# Shaping a minibinder for Daud_0916

The target is the UPF0473 protein Daud_0916 from *Desulforudis audaxviator*: MTMTSEEVITLIDEEGVEHDFTVLDILEVDGTEYAILIPVDDEEQEDEVVIFKFTEDDEGNEILVEIEDDEWEKVADAWQEKVGREH

The starting design is an 88-residue minibinder: SRLMMLIKYLITIILSFQYLARKAGSEEAEEKNRESVKYLKKAMRGELSDDVIKDFALEQVENLRRIAKEHGFDTSIYDELEKLIKEQ

Predicted starting complex, target first:
């Protein structure tokens, strides 16, 4: 994986509004895939990293949902371990 | 590459600031996070030299350590991060 590649994905919120994100990385923790994202720069006040997980809706379609705070530490720890192995 | 590893350390720093902002309610961590994201974006666009990224990252680890200490959080994880960055 290269950090100089720009992968941009579009996520559509509940109101139908499109939001573009640069994908920083994707990693697997305990069988679940997580995407680490930053918004494409058109909203200065929301300039934060967000983490989404891949899951399924009630119809079995793959969707991305923003993780809860209690998952943040787990994913951040796994990220740091991954980067440490690459060092 | 050196640049790739420094960018990954910036991401680690950002995740740490967001954690502290949420867990400690630190407005300073929120502010430092926003600044760090701007640096990350510039680094990814190739607008910063490796040494500039490294110096900025070391500065932010010191800010992380200070904020974590002020709020009673463990700081040993930032000592390890600092070591890794210095080795780049």
């Amino acid at each position: 994986m290269t950090m100089t590649s720009e992968e941009v994905i579009t996520l559509i919120d509940e109101e139908g509004v499109e939001h573009d994100f640069t994908v920083l990385d994707i990693l697997e923790v305990d069988g679940t895939e997580y995407a680490i994202l930053i918004p494409v720069d058109d909203e200065e006040q929301e300039d934060e990293v967000v983490i989404f997980k891949f899951t399924e809706d009630d119809e079995g379609n793959e969707i991305l949902v923003e993780i809860e705070d209690d998952e943040w530490e787990k994913v951040a720890d796994a990220w740091q371990e991954k980067v440490g192995r690459e060092h | 590459s050196r640049l790739m590893m420094l960018i990954k350390y910036l991401i680690t720093i950002i995740l740490s600031f967001q954690y502290l902002a949420r867990k400690a309610g630190s407005e300073e961590a929120e502010e430092k996070n926003r600044e760090s994201v701007k640096y990350l974006k510039k680094a990814m666009r190739g607008e910063l030299s490796d040494d500039v990224i490294k110096d900025f990252a070391l500065e932010q680890v010191e800010n992380l350590r200070r904020i974590a200490k002020e709020h009673g959080f463990d700081t040993s994880i930032y000592d390890e991060l600092e070591k890794l960055i210095k080795e780049q």

The target's site combines hydrophobic strand residues (Leu24, Ile38, Val49) with a helical face bearing Trp72, Trp79 and Val83, bordered by acidic residues and His87. Binder helix 1 lies along the tryptophans, helix 2 meets the strands and an acidic loop, and helix 4 reaches His87.

All structures and binding effects here are computed rather than measured, with a model scoring each interface. Every step alters the baseline, the best design so far, and is compared with it.

## The binder's periphery and ends

What does Y39V do in binder helix 2? The design is predicted to bind slightly more tightly and becomes the baseline. Neither tyrosine nor valine holds a contact with the target, so the contacts do not explain the gain.

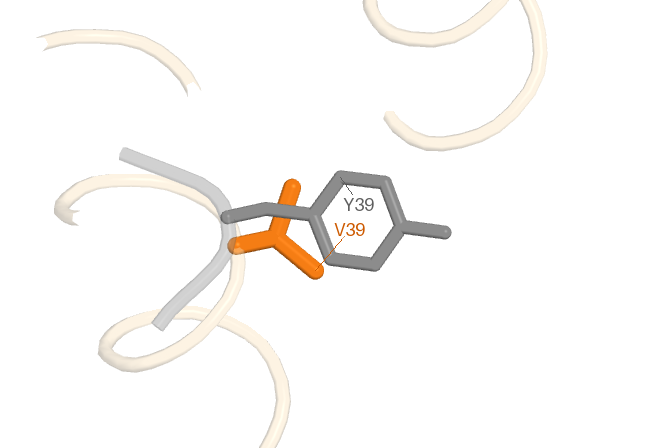
Y39V has no target residue near enough to draw; close-ups show old side chains in gray, new ones in orange and target residues in blue. Dashes in these pictures mark polar contacts in a single prediction; the text counts only contacts that most of the models share.

How does E87Q fare in helix 4? It is inferior by the score and is dropped. Glutamine keeps the hydrogen bond to target His87 and adds packing there. The cost may lie elsewhere, as binder Leu15 loses contacts with target Trp72 and Ala76, and binder Arg22 loses its salt bridge to target Asp69.

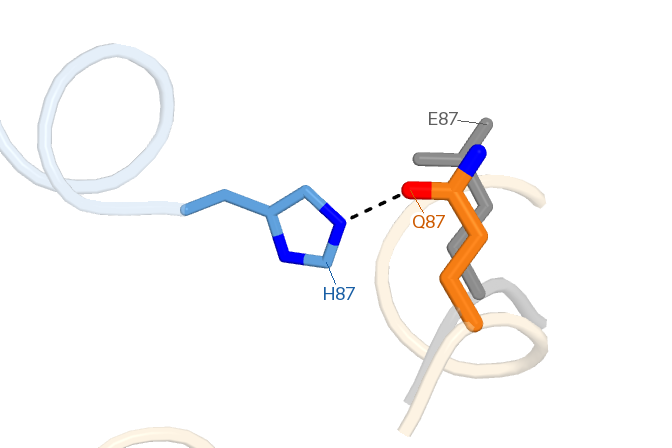
E87Q beside target His87.

What follows from S1V at the binder's N-terminus? Predicted binding is about the same, and the baseline stays. Neither serine nor valine engages the target consistently, which may be why the added hydrophobicity brings nothing.

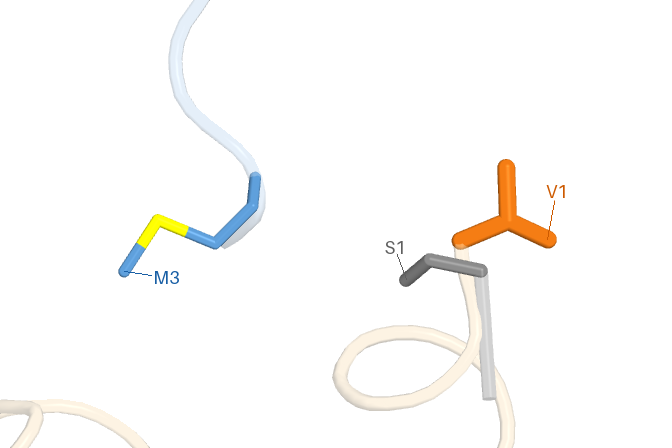
S1V with target Met3.

## Around the target's strands

What happens with G46L, in the loop after helix 2? The design is predicted to bind far more weakly and is discarded. Binder Gly46 only grazes target Thr2, yet with leucine the model cannot place the binder reliably. The loop may need a backbone shape that glycine adopts more easily.

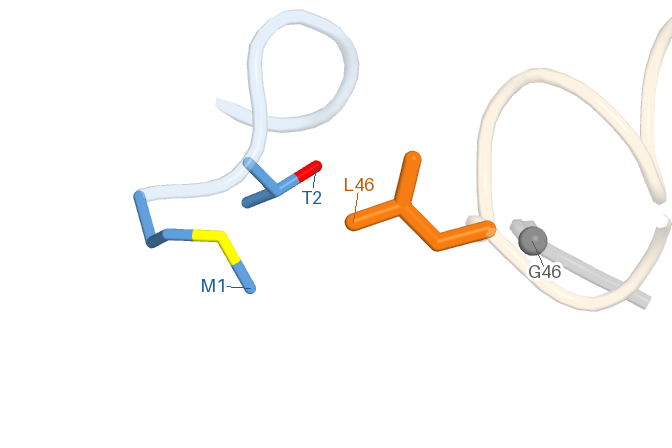
G46L near target Met1 and Thr2.

How does M44R compare? This step is predicted to bind better, and the change is kept. Like methionine, arginine rests against target Leu24, but it also forms a salt bridge with target Glu6. Its long hydrocarbon stem and charged tip plausibly suit a hydrophobic patch with an acidic border.

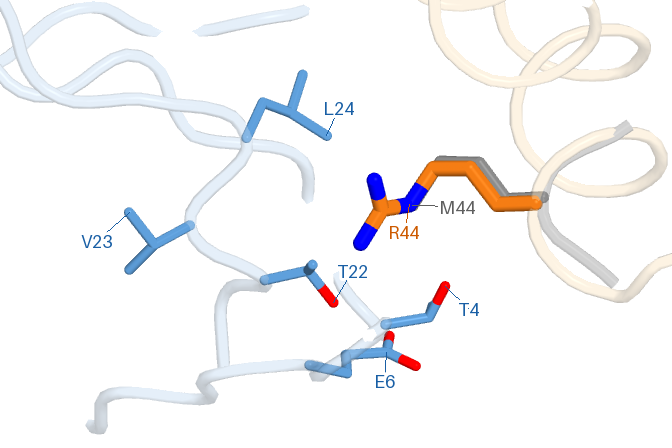
M44R among target Thr4, Glu6, Thr22, Val23 and Leu24.

What do I14P, E30K and R45K do together? The result is far inferior by the score, so the baseline stands. Binder Ile14 lies against target Val49, while the other two positions have no lasting partner, and the variant yields no dependable complex. Proline disrupting helix 1 is the likeliest cause, though this step does not isolate it.

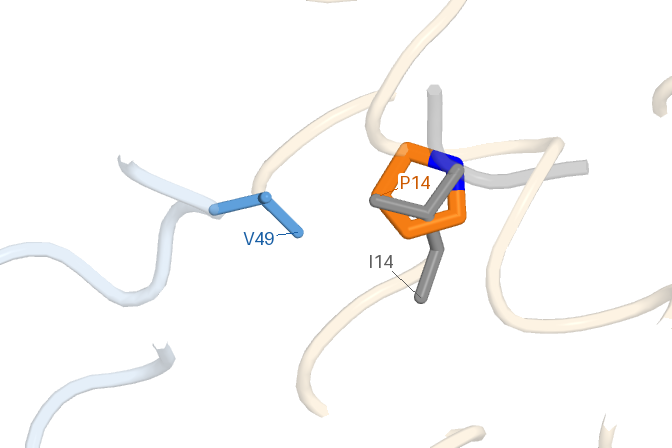
I14P next to target Val49.

## Target Trp72 and the acidic surfaces

Where do Y19G, V52E and E87S lead? The design is predicted to bind slightly worse and is set aside. Binder Tyr19 covers target Trp72 and Glu73, whereas glycine scarcely reaches Trp72. Binder position 52 stays out of contact, and serine preserves the hydrogen bond to target His87. Losing the aromatic ring may contribute to the small decline.

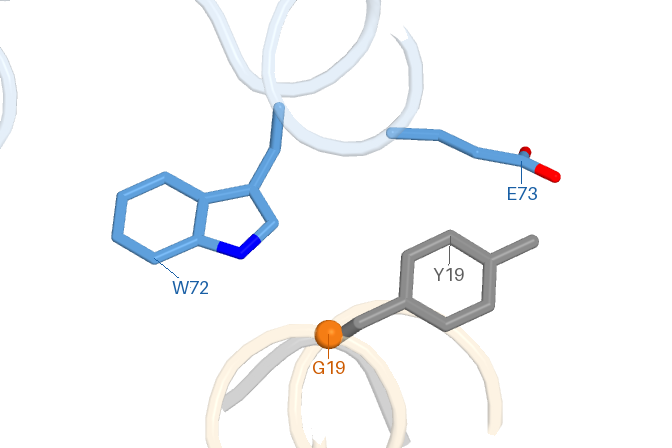
Y19G opposite target Trp72 and Glu73.

What if Q18R and Y19F accompany V52E and E87S? This combination is predicted to bind far more weakly and is rejected. In the baseline, binder Gln18 fits against target Glu48, Val49 and Trp72 and hydrogen-bonds to the Val49 backbone. Arginine may not fit there, but with four changes and no trustworthy placement, the cause remains open.

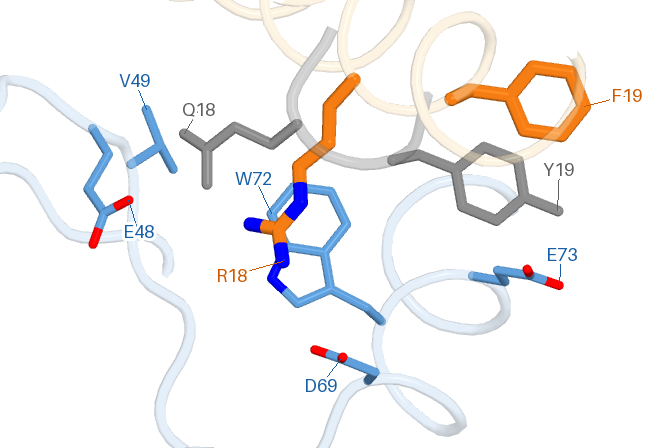
Q18R and Y19F with target Glu48, Val49, Asp69, Trp72 and Glu73.

What is the effect of N33A in helix 2? The score is essentially level, and asparagine stays. It only brushes target Asp47 and Glu48, so alanine, which keeps no contact, probably gives up little.

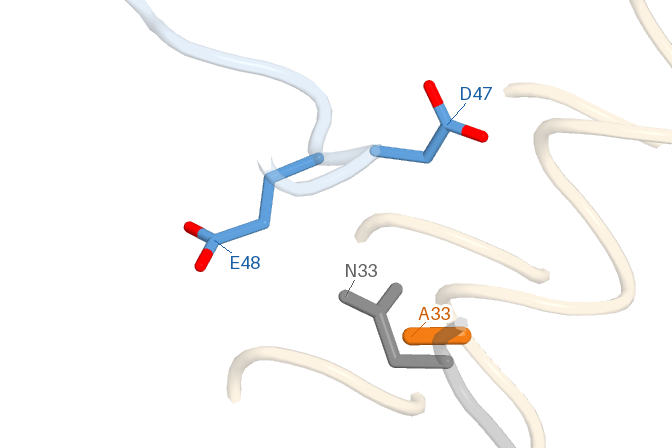
N33A near target Asp47 and Glu48.

How do E30K, R45K, A57L and I77K perform? The design is superior by the score, and all four changes carry forward. Binder Lys77 retains isoleucine's backbone hydrogen bond to target Gln80 and adds a salt bridge to target Asp77. Binder Lys30 just reaches target Glu48, while positions 45 and 57 have no regular partner. Extra positive charge plausibly suits this acidic target, but no single change can take the credit.

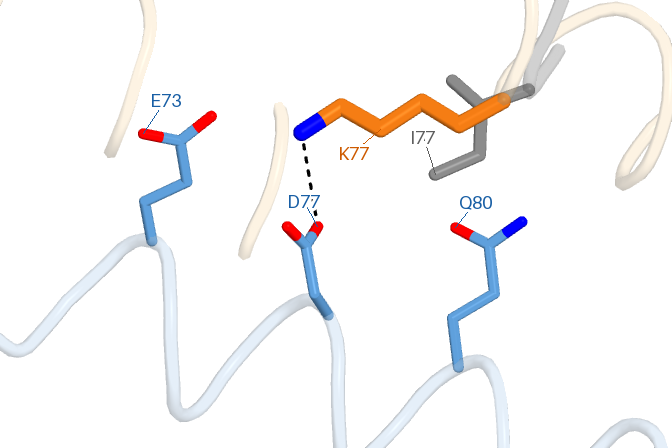
I77K facing target Glu73, Asp77 and Gln80.

## The target's C-terminal helix and tail

What comes of K8A, N33R, R44K and E87S? The variant is predicted to bind far worse and is not kept. Binder Ala8 still touches target Trp79 and Val83 but lacks lysine's salt bridge to Glu86, and binder position 87 loses its hydrogen bond to target His87. Binder Lys44 hydrogen-bonds to the backbone of target Leu24 instead of packing against that residue. These losses may outweigh the new salt bridge from binder Arg33 to target Glu46.

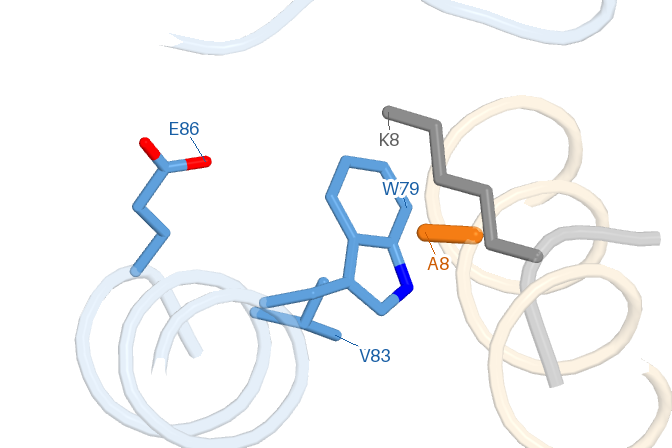
K8A with target Trp79, Val83 and Glu86.

How does L84R affect the design? It is predicted to bind more weakly, so leucine remains. Both side chains of this helix 4 position lean on target His87, and arginine adds a hydrogen bond to the backbone of target Gly84. Binder Gln18 loses its packing with target Glu48, but the contacts offer no clear explanation.

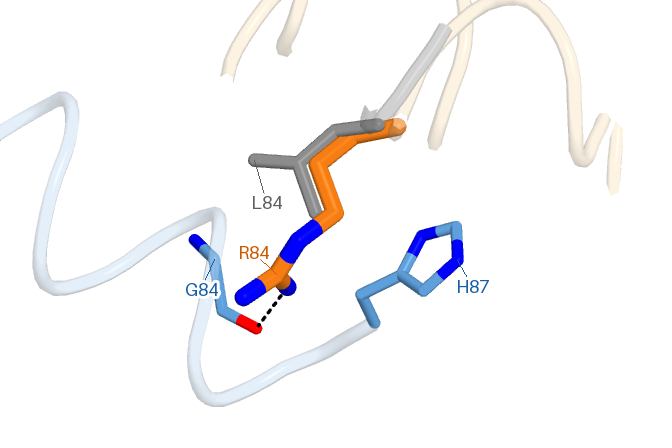
L84R beside target Gly84 and His87.

What do Y9D, S16G and E87K bring? The design is predicted to bind slightly better and becomes the baseline. Binder Asp9 keeps tyrosine's hydrogen bond to target His87 but gives up packing against Val83. Binder Lys87 loses glutamate's bond to that histidine, and position 16 remains out of contact. A new salt bridge from binder Lys23 to target Glu73 may compensate, although the gain cannot be assigned to one change.

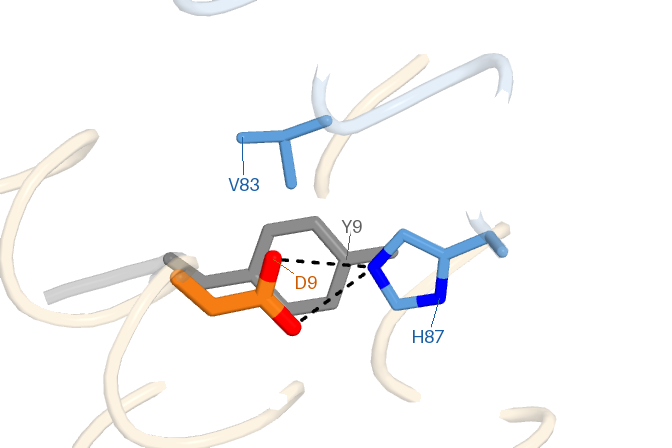
Y9D alongside target Val83 and His87.

## The surface around target Val49

How does the binder respond to K8Y, L15I, Q18Y and R44M? It is far inferior by the score, and the baseline holds. No reliable complex emerges, so only the old contacts offer clues. Binder Leu15 nestles among target Val49, Trp72, Ala76 and Trp79, and binder Lys8 pairs with target Asp25 and Glu86. Reshaping the central packing while removing two positive charges may be too disruptive.

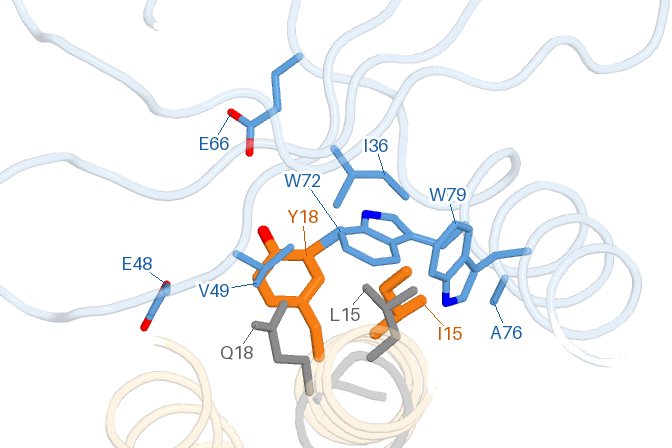
L15I and Q18Y amid target Ile36, Glu48, Val49, Glu66, Trp72, Ala76 and Trp79.

What does N33A do on the present baseline? Predicted binding again hardly moves, and the change is not adopted. Binder Asn33 now hydrogen-bonds to the backbone of target Asp47. Alanine removes that bond, which suggests it is dispensable.

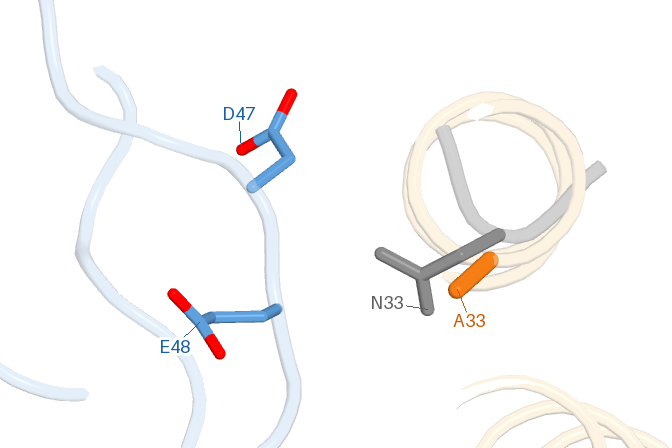
N33A with target Asp47 and Glu48.

How do M5Y, Q18Y and N33Y fare? The design is predicted to bind far more weakly and is dropped. Binder Tyr18 and Tyr33 both hydrogen-bond to the backbone of target Val49, while binder Tyr5 keeps methionine's packing with target Glu86 but not His87. The binder shifts, and its Lys8 no longer packs against target Trp79 and Val83. Together, the bulky rings may push helix 1 out of position.

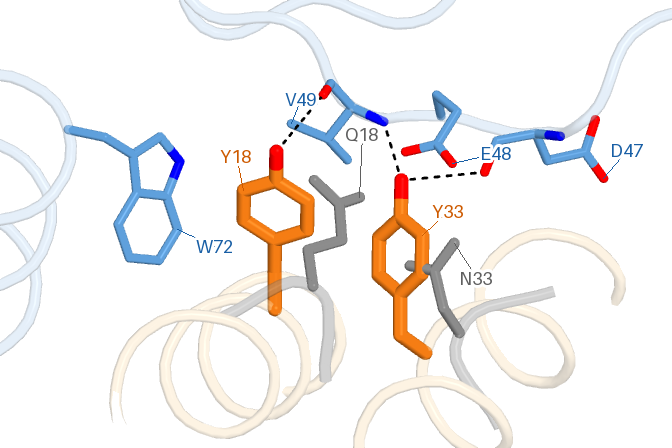
Q18Y and N33Y near target Asp47, Glu48, Val49 and Trp72.

## The whole interface

The best design carries Y9D, S16G, E30K, Y39V, M44R, R45K, A57L, I77K and E87K. It is predicted to bind far better than the start, with a confidently modelled interface.

Its sequence is: SRLMMLIKDLITIILGFQYLARKAGSEEAKEKNRESVKVLKKARKGELSDDVIKDFLLEQVENLRRIAKEHGFDTSKYDELEKLIKKQ

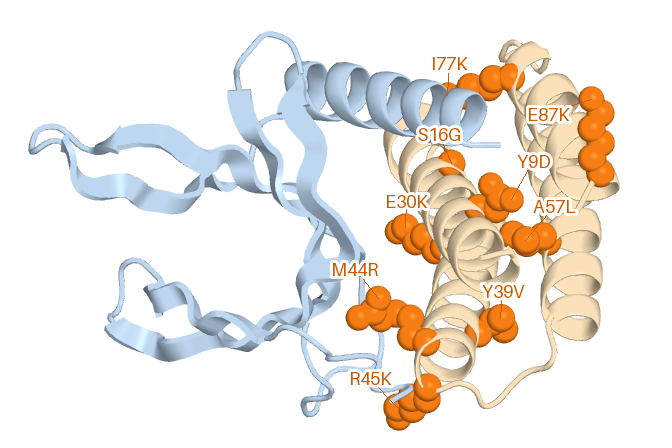
The final complex, with the target in pale blue, the binder in pale orange and side chains that differ from the start as orange spheres.

The predictions favor keeping the central face of binder helix 1: aliphatic Ile11, Ile14 and Leu15 against target Leu24, Val49 and the tryptophans, binder Gln18 bonded to the target backbone, and a ring at binder position 19 over target Trp72. Support for these comes from contacts and combined changes, not from isolated tests.

Around that face, they favor long, positive side chains. Binder Lys8, Lys23, Arg34, Lys41 and Lys77 pair with target acids. At binder position 44, arginine outscores methionine beside target Leu24, although its salt bridge does not persist in later models. Near target His87, leucine is preferred to arginine at binder position 84, so positive charge does not help everywhere.

The predictions argue against replacing binder Gly46 with leucine and, less directly, against proline within helix 1 or several bulky substitutions at once around target Val49.